Q: The target is the bacterial enamine deaminase RidA, with this sequence: MDKPEFFLTPGYGEKLRDLLHYSQAVKIGNRVEISGQGGWNDDLEIPTSLEDEIAQAFRNVERTLAAAGAGWEHVVHVNSYHVGGFPPAVNETMSKLYRHYMPDHAPIWTQVGVEALGLPTMHVEIRVTAILA

The starting design is a nanobody: EVQLVESGGGVVQPGGSLRLSCAASGFALSNAVLYWYRQAAGIERELIARILRDGGIKYVDSVKGRFTISRDNSENTMYLQMNSLRAEDTGLYYCAAVFLNPRTGTIKTYWGQGTLVTVSS

Predicted structure:
Amino acid sequence: MDKPEFFLTPGYGEKLRDLLHYSQAVKIGNRVEISGQGGWNDDLEIPTSLEDEIAQAFRNVERTLAAAGAGWEHVVHVNSYHVGGFPPAVNETMSKLYRHYMPDHAPIWTQVGVEALGLPTMHVEIRVTAILA
Amino acid sequence: EVQLVESGGGVVQPGGSLRLSCAASGFALSNAVLYWYRQAAGIERELIARILRDGGIKYVDSVKGRFTISRDNSENTMYLQMNSLRAEDTGLYYCAAVFLNPRTGTIKTYWGQGTLVTVSS
Repeated sequence: MDKPEFFLTPGYGEKLRDLLHYSQAVKIGNRVEISGQGGWNDDLEIPTSLEDEIAQAFRNVERTLAAAGAGWEHVVHVNSYHVGGFPPAVNETMSKLYRHYMPDHAPIWTQVGVEALGLPTMHVEIRVTAILA
Repeated sequence: EVQLVESGGGVVQPGGSLRLSCAASGFALSNAVLYWYRQAAGIERELIARILRDGGIKYVDSVKGRFTISRDNSENTMYLQMNSLRAEDTGLYYCAAVFLNPRTGTIKTYWGQGTLVTVSS
């Protein structure tokens, strides 16, 4: 039975562990799960443009996976959560970024509209499951 | 409005001491995780000490035994006592707070503007 290992995204991950006592990723054997990533920077500020927020969330997923030795190329399952419904820009941006980060495969995807996310200005939160080797 | 204001920086000889202060307004320090960072010229800003809300303290190895972080909740001020100062301690010292606003639910990092510490013979 492989012992879970926990990881923090550089920059904001230690701040959130210090404040809220949670980690950004866990690795169990060859499986990596991450906490949902929003479009925040290292100071926990969120862009006002929806497209920039989504792009930053993808970068934060990449950074978080990297802390656990994984990358977008290992991602098999995406869960995304959205405030404000699904204007065309949401799926246009999500699908563009999927092609950019995962050009050699397409993961399974569940997309859900929600009333609120953990920070009041968030419009997107993305969690993923990655499988190594 | 939230503000953090550092003071106490200056010029000191090697082996000397300084005490930095970080006065907070607009929130209670007891509700935040508090940090001291330093930045030498040409180098990324480096965490040197931290206090959790419950009082848990951590230092980086390079300052352990020489620096002491503390806070005074009644004065809403955090301190950094710096002893046995070395030339490599020269830099701009920043305080920071990570605060969850209980009214709005926002989480923000607040930074002071920095106070300069110069250690030179």

How does it sit on the target?

A: All structures and binding outcomes here are computed, not measured. Residues are numbered sequentially along each chain, without an antibody numbering scheme.

The nanobody spans a target helix and nearby loops. In CDR1, V33 rests on target D18 and L19, and Y35 hydrogen-bonds to D18. In CDR2, R50 forms a salt bridge with that aspartate, L52 leans on it, and R53 meets target L19. In CDR3, V98 lies against target K15 and L19, I107 against target L19, L44 and L119, and T109 against target D43, which also hydrogen-bonds to framework W111.

Q: What does R53→E in CDR2 do?

A: Predicted affinity is higher, and this becomes the best design so far. The arginine lies against target L19 and hydrogen-bonds to its backbone, whereas the glutamate only grazes target D18 and L19. However, binder Y35 now presses on target K15, and binder R50 on target D18. The mutation may help by letting these residues settle closer, or by reducing the positive charge of CDR2 near target R17.

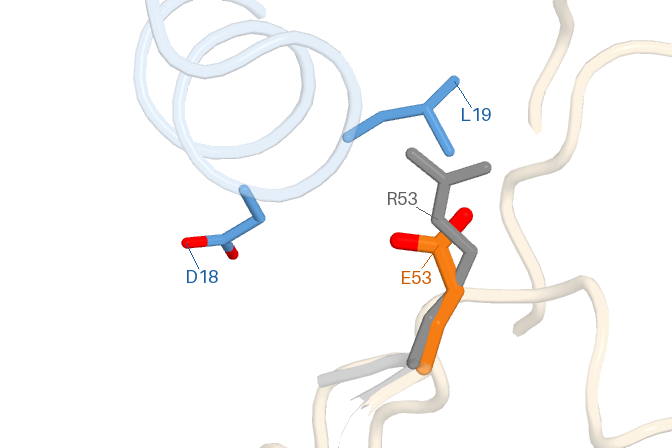
R53→E beside target D18 and L19, with the old side chain gray, the new one orange and target residues blue. Here and below, any dashes link polar atoms that lie close in one sampled model; the description keeps to bonds found in a majority of the models.

Q: And K108→N, in CDR3?

A: This design underperforms the best so far in silico, so the lysine stays. K108 lies along target E45, while the shorter, neutral asparagine only skims target D43, L44 and E45. Binder I107 gains contact with target L44, but the packing just acquired by binder Y35 and R50 disappears. A long, positive side chain probably suits this acidic loop better.

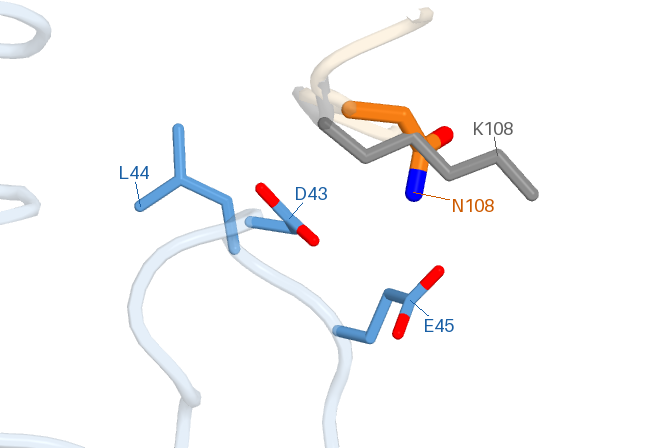
K108→N beside target D43, L44 and E45.

Q: What if R50→G removes that CDR2 side chain altogether?

A: Predicted affinity is about the same, and the mutation is not carried forward. The arginine's packing and salt bridge with target D18 are gone, and glycine makes no lasting contact. Binder K58 forms its own salt bridge with D18, however, which may make up for the loss.

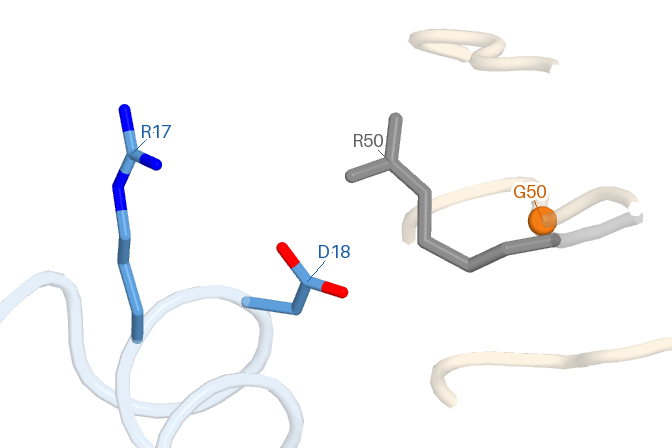
R50→G with target R17 and D18.

Q: How does L100→I in CDR3 fare?

A: It is expected to be a stronger binder, so I100 joins E53 in the best design so far. Leucine only brushes target L19, isoleucine is similarly light on target L19 and L20, and binder T106 loses its packing against target P120. These contacts do not explain the gain.

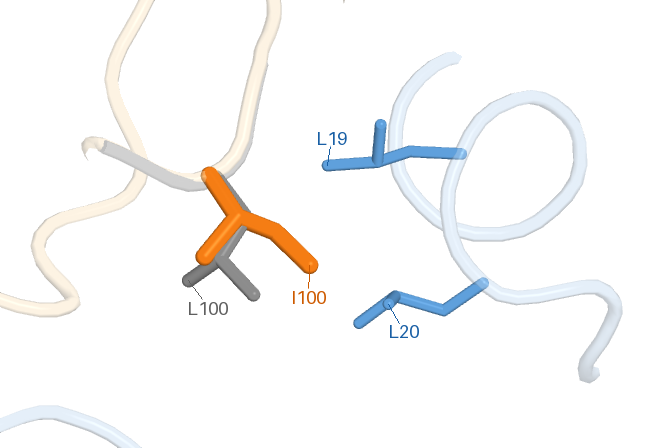
L100→I near target L19 and L20.

Q: Further along CDR3, what comes of G105→W?

A: Predicted affinity is far lower, and the glycine is kept. G105 sits at the fringe of target L119 and P120, and tryptophan, for all its bulk, makes only glancing contact with P120. Binder K108 gains a salt bridge with target E45 but loses contact with target L44. The binder's loop may need glycine's small size or its unusual backbone freedom.

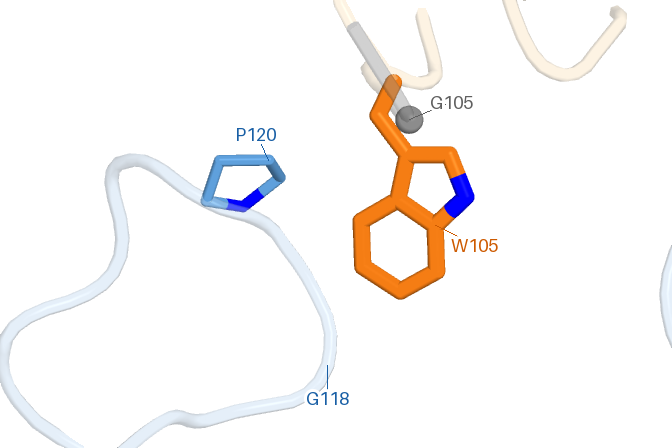
G105→W near target G118 and P120.

Q: And a smaller side chain there, G105→V?

A: This design also underperforms by a wide margin in silico and is dropped. Valine rests against target P120 more closely than glycine does, but binder K108 again comes away from target L44. Two side chains of very different size both cost a great deal, which suggests that the loop's shape depends on glycine.

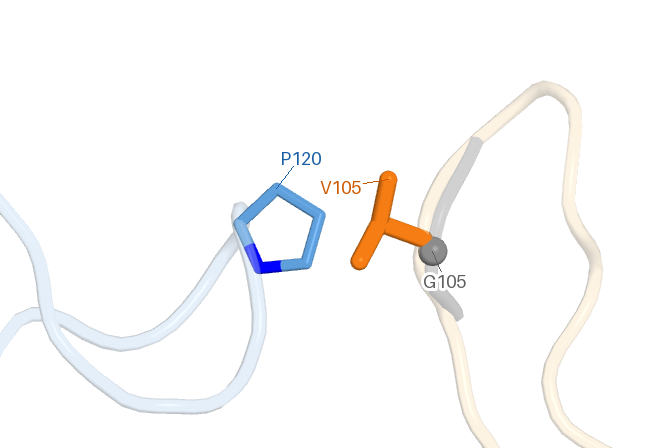
G105→V beside target P120.

Q: What about T109→R, also in CDR3?

A: It is expected to be a much weaker binder, so the threonine remains. T109 hydrogen-bonds to target K15 and sits against target D43, with hydrogen bonds to that residue's backbone, including one from its own backbone. The arginine design cannot be placed reliably, so its contacts are unknown. A long, positive side chain plausibly fits badly in this snug spot beside target K15.

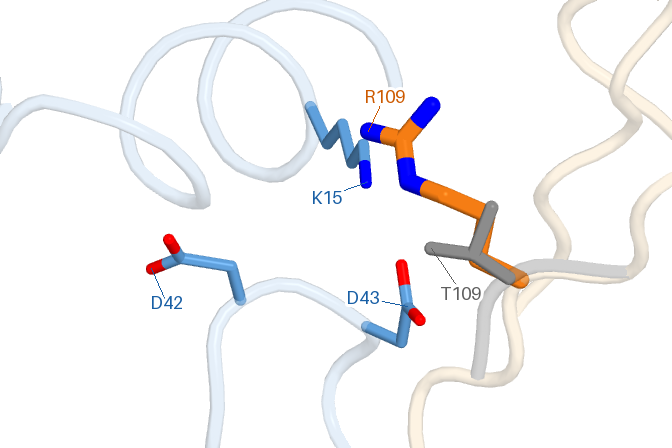
T109→R laid onto the earlier design's pose, with target K15, D42 and D43.

Q: What happens with T106→D in the same loop?

A: It outperforms the best design so far in silico and is carried forward with E53 and I100. Threonine hardly reaches target P120, whereas aspartate settles against it. No salt bridge appears, so the benefit may come from closer packing or from the way aspartate shapes the loop beside binder G105.

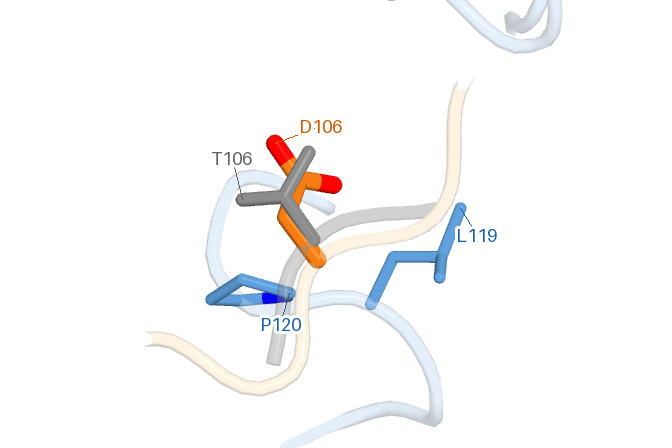
T106→D with target L119 and P120.

Q: Back in CDR2, how does R50→H compare?

A: Predicted affinity is lower, and the arginine stays. Its packing and salt bridge with target D18 give way to faint contacts with target E14 and D18. Histidine is shorter and mostly uncharged, and the substitute bridge from binder K58 seen with glycine does not appear. That probably leaves the target's aspartate without a charged partner.

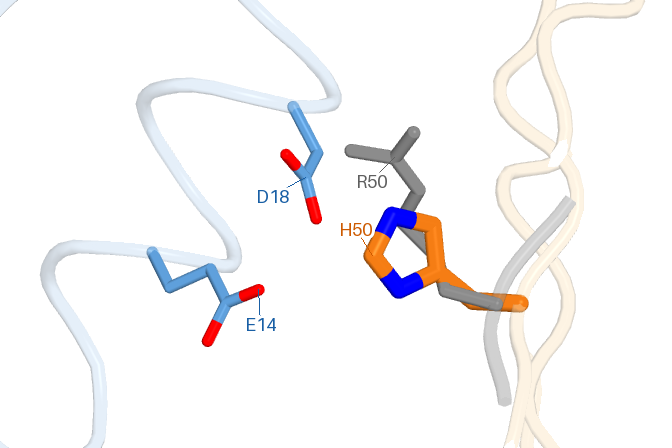
R50→H near target E14 and D18.

Q: Does E53→D, in the same loop, change anything?

A: Predicted affinity is essentially unchanged, so the glutamate is retained. E53 only brushes target L19, and the shorter aspartate has no consistent contact. Their similar showing suggests that direct contact matters little here, and that what counts is being acidic, or simply not being arginine.

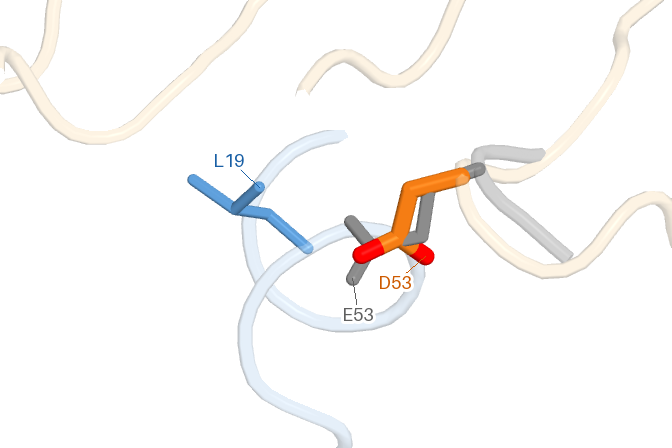
E53→D near target L19.

Q: What does V33→L do in CDR1?

A: The design underperforms badly in silico and is set aside. Valine nestles against target D18 and L19, while the leucine design has no dependable placement from which to read contacts. Leucine is just one carbon larger but reaches further, and there may be no room for that against the helix.

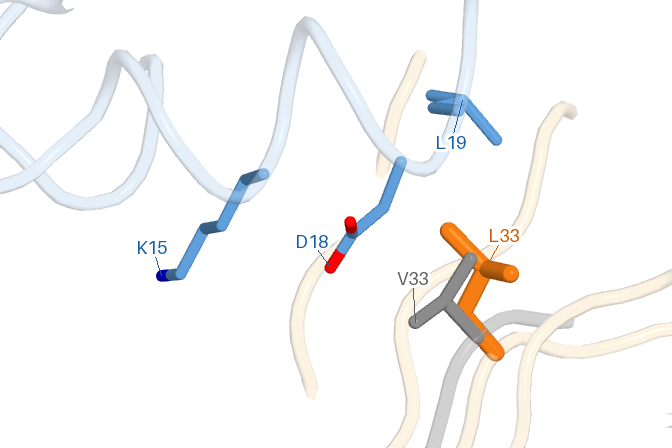
V33→L laid onto the earlier design's pose, with target K15, D18 and L19.

Q: How does K108→N fare now that CDR3 carries I100 and D106?

A: It is again expected to be a weaker binder, and the lysine is kept. As before, close contact with target E45 is traded for marginal contact with target D43, L44 and E45, while binder I107 picks up target L44. The same result in two backgrounds supports a role for the lysine's reach or charge.

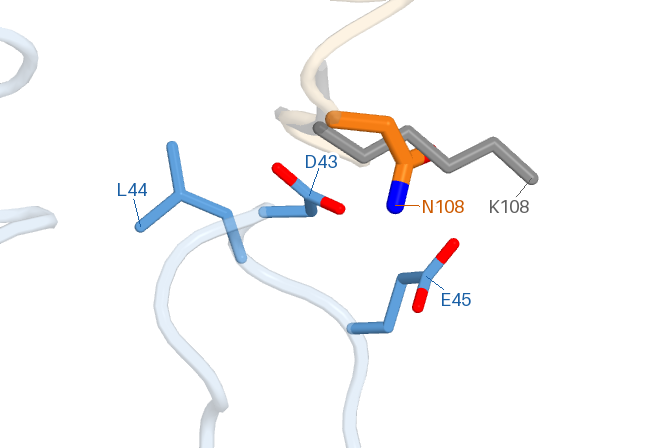
K108→N with target D43, L44 and E45.

Q: And V33→T, in CDR1?

A: Predicted affinity is lower, so the valine stays. Threonine keeps the contact with target D18 but loses the one with target L19, although binder I107 gains target L44. It has nearly valine's shape, with a hydroxyl in place of one methyl, and that polar group is probably a poorer neighbor for the target's leucine.

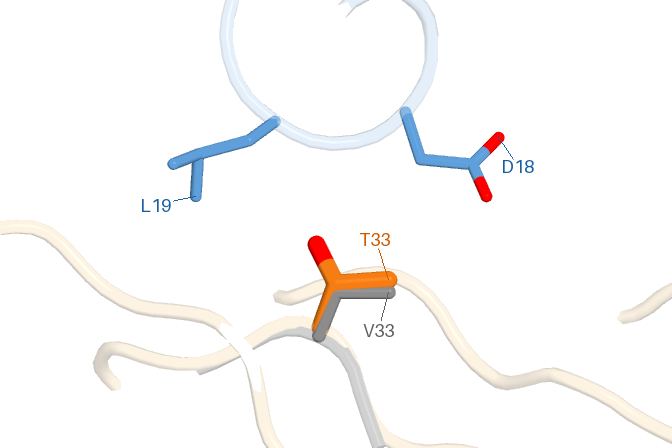
V33→T beside target D18 and L19.

Q: What is the effect of L52→H in CDR2?

A: In silico it underperforms the best design so far, which keeps its leucine. L52 leans on target D18, whereas histidine hydrogen-bonds to that residue's backbone. The new bond apparently does not repay the lost packing, perhaps because both polar partners must give up water to form it.

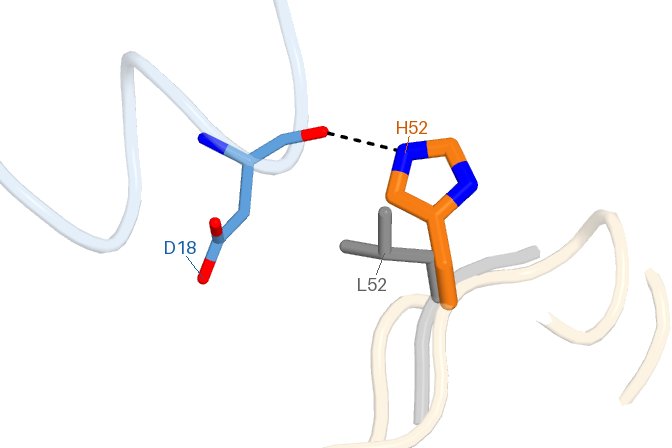
L52→H beside target D18.

Q: What about an aromatic ring in CDR3, with I100→F?

A: This design is expected to be a weaker binder and is not kept. In the best design so far, I100 rests against target L19, which phenylalanine scarcely reaches. Binder I107 gains contact with target L44, evidently without compensating. The rigid ring may be harder to seat here than the compact isoleucine.

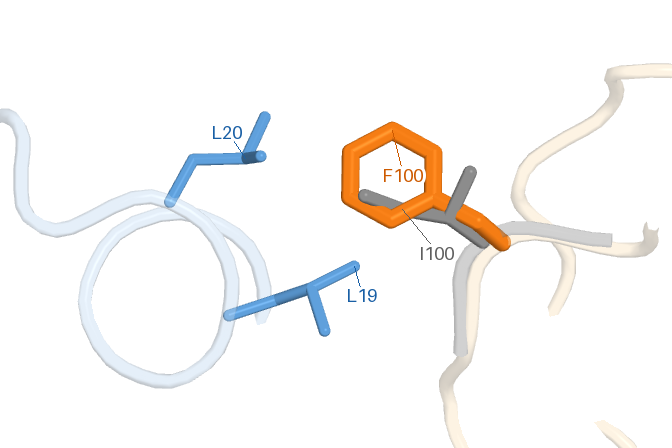
I100→F near target L19 and L20.

Q: How does T109→D in CDR3 turn out?

A: Predicted affinity is lower, and the threonine is retained. Aspartate preserves the packing on target K15 and D43 and the backbone-to-backbone bond with D43, and it forms a salt bridge with K15. But it loses threonine's other hydrogen bond to the D43 backbone and brings two negative charges together. Binder V98 also shifts from target K15 to L19. The repulsion and lost bond likely outweigh the salt bridge.

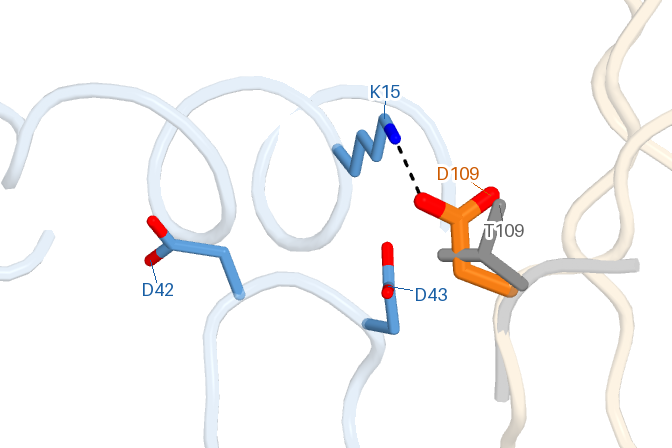
T109→D with target K15, D42 and D43.

Q: And R50→M, in CDR2?

A: It is expected to be a far weaker binder, so the arginine stays. Methionine is long but uncharged and cannot reproduce the salt bridge with target D18. No trustworthy arrangement of the complex emerges, so contacts cannot show why it costs so much when glycine is tolerated. One possibility is that glycine leaves room for binder K58 to step in, while methionine and histidine do not.

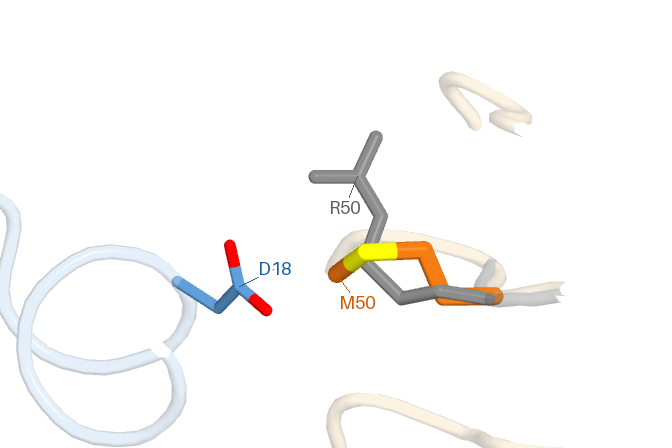
R50→M laid onto the earlier design's pose, with target D18.

Q: Which design is best overall?

A: The one combining R53→E, L100→I and T106→D. Its predicted affinity is far higher than the starting design's, and its interface is modelled with confidence. Its sequence is: EVQLVESGGGVVQPGGSLRLSCAASGFALSNAVLYWYRQAAGIERELIARILEDGGIKYVDSVKGRFTISRDNSENTMYLQMNSLRAEDTGLYYCAAVFINPRTGDIKTYWGQGTLVTVSS

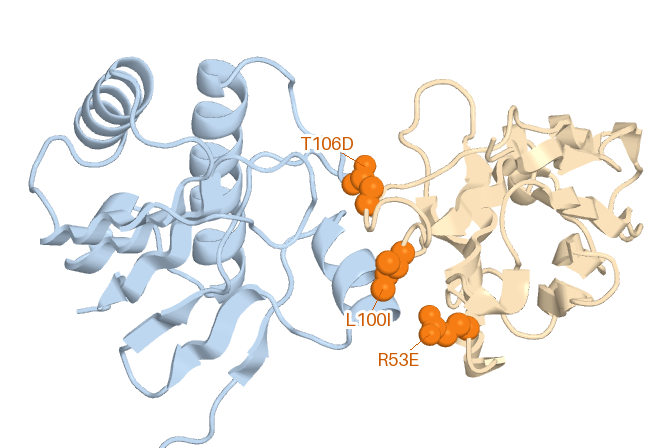
The whole final complex, with the target pale blue, the binder pale orange and the side chains that differ from the start as orange spheres.

Q: So what does this target want from a binder?

A: At the target helix, the predictions favor a positive partner for D18, supplied by binder R50, alongside a hydrogen bond from binder Y35. Around target D18 and L19 they favor well-fitted aliphatic side chains: valine at binder position 33, leucine at 52 and isoleucine at 100. At binder position 53, either acidic residue serves.

At the target's acidic loop, they favor binder T109, whose small polar side chain fits between target K15 and D43, and the long, positive binder K108 against target E45. Binder W111 adds a hydrogen bond to target D43. Near target L119 and P120, they favor glycine at binder position 105 and aspartate at 106, with binder I107 providing hydrophobic contact.

The predictions disfavor extra bulk at binder positions 33, 100 and 105, polar replacements at 33 and 52, histidine or methionine at 50, asparagine at 108, and either charge at 109. On this surface, they tend to favor keeping a close fit over trading it for a new hydrogen bond or salt bridge.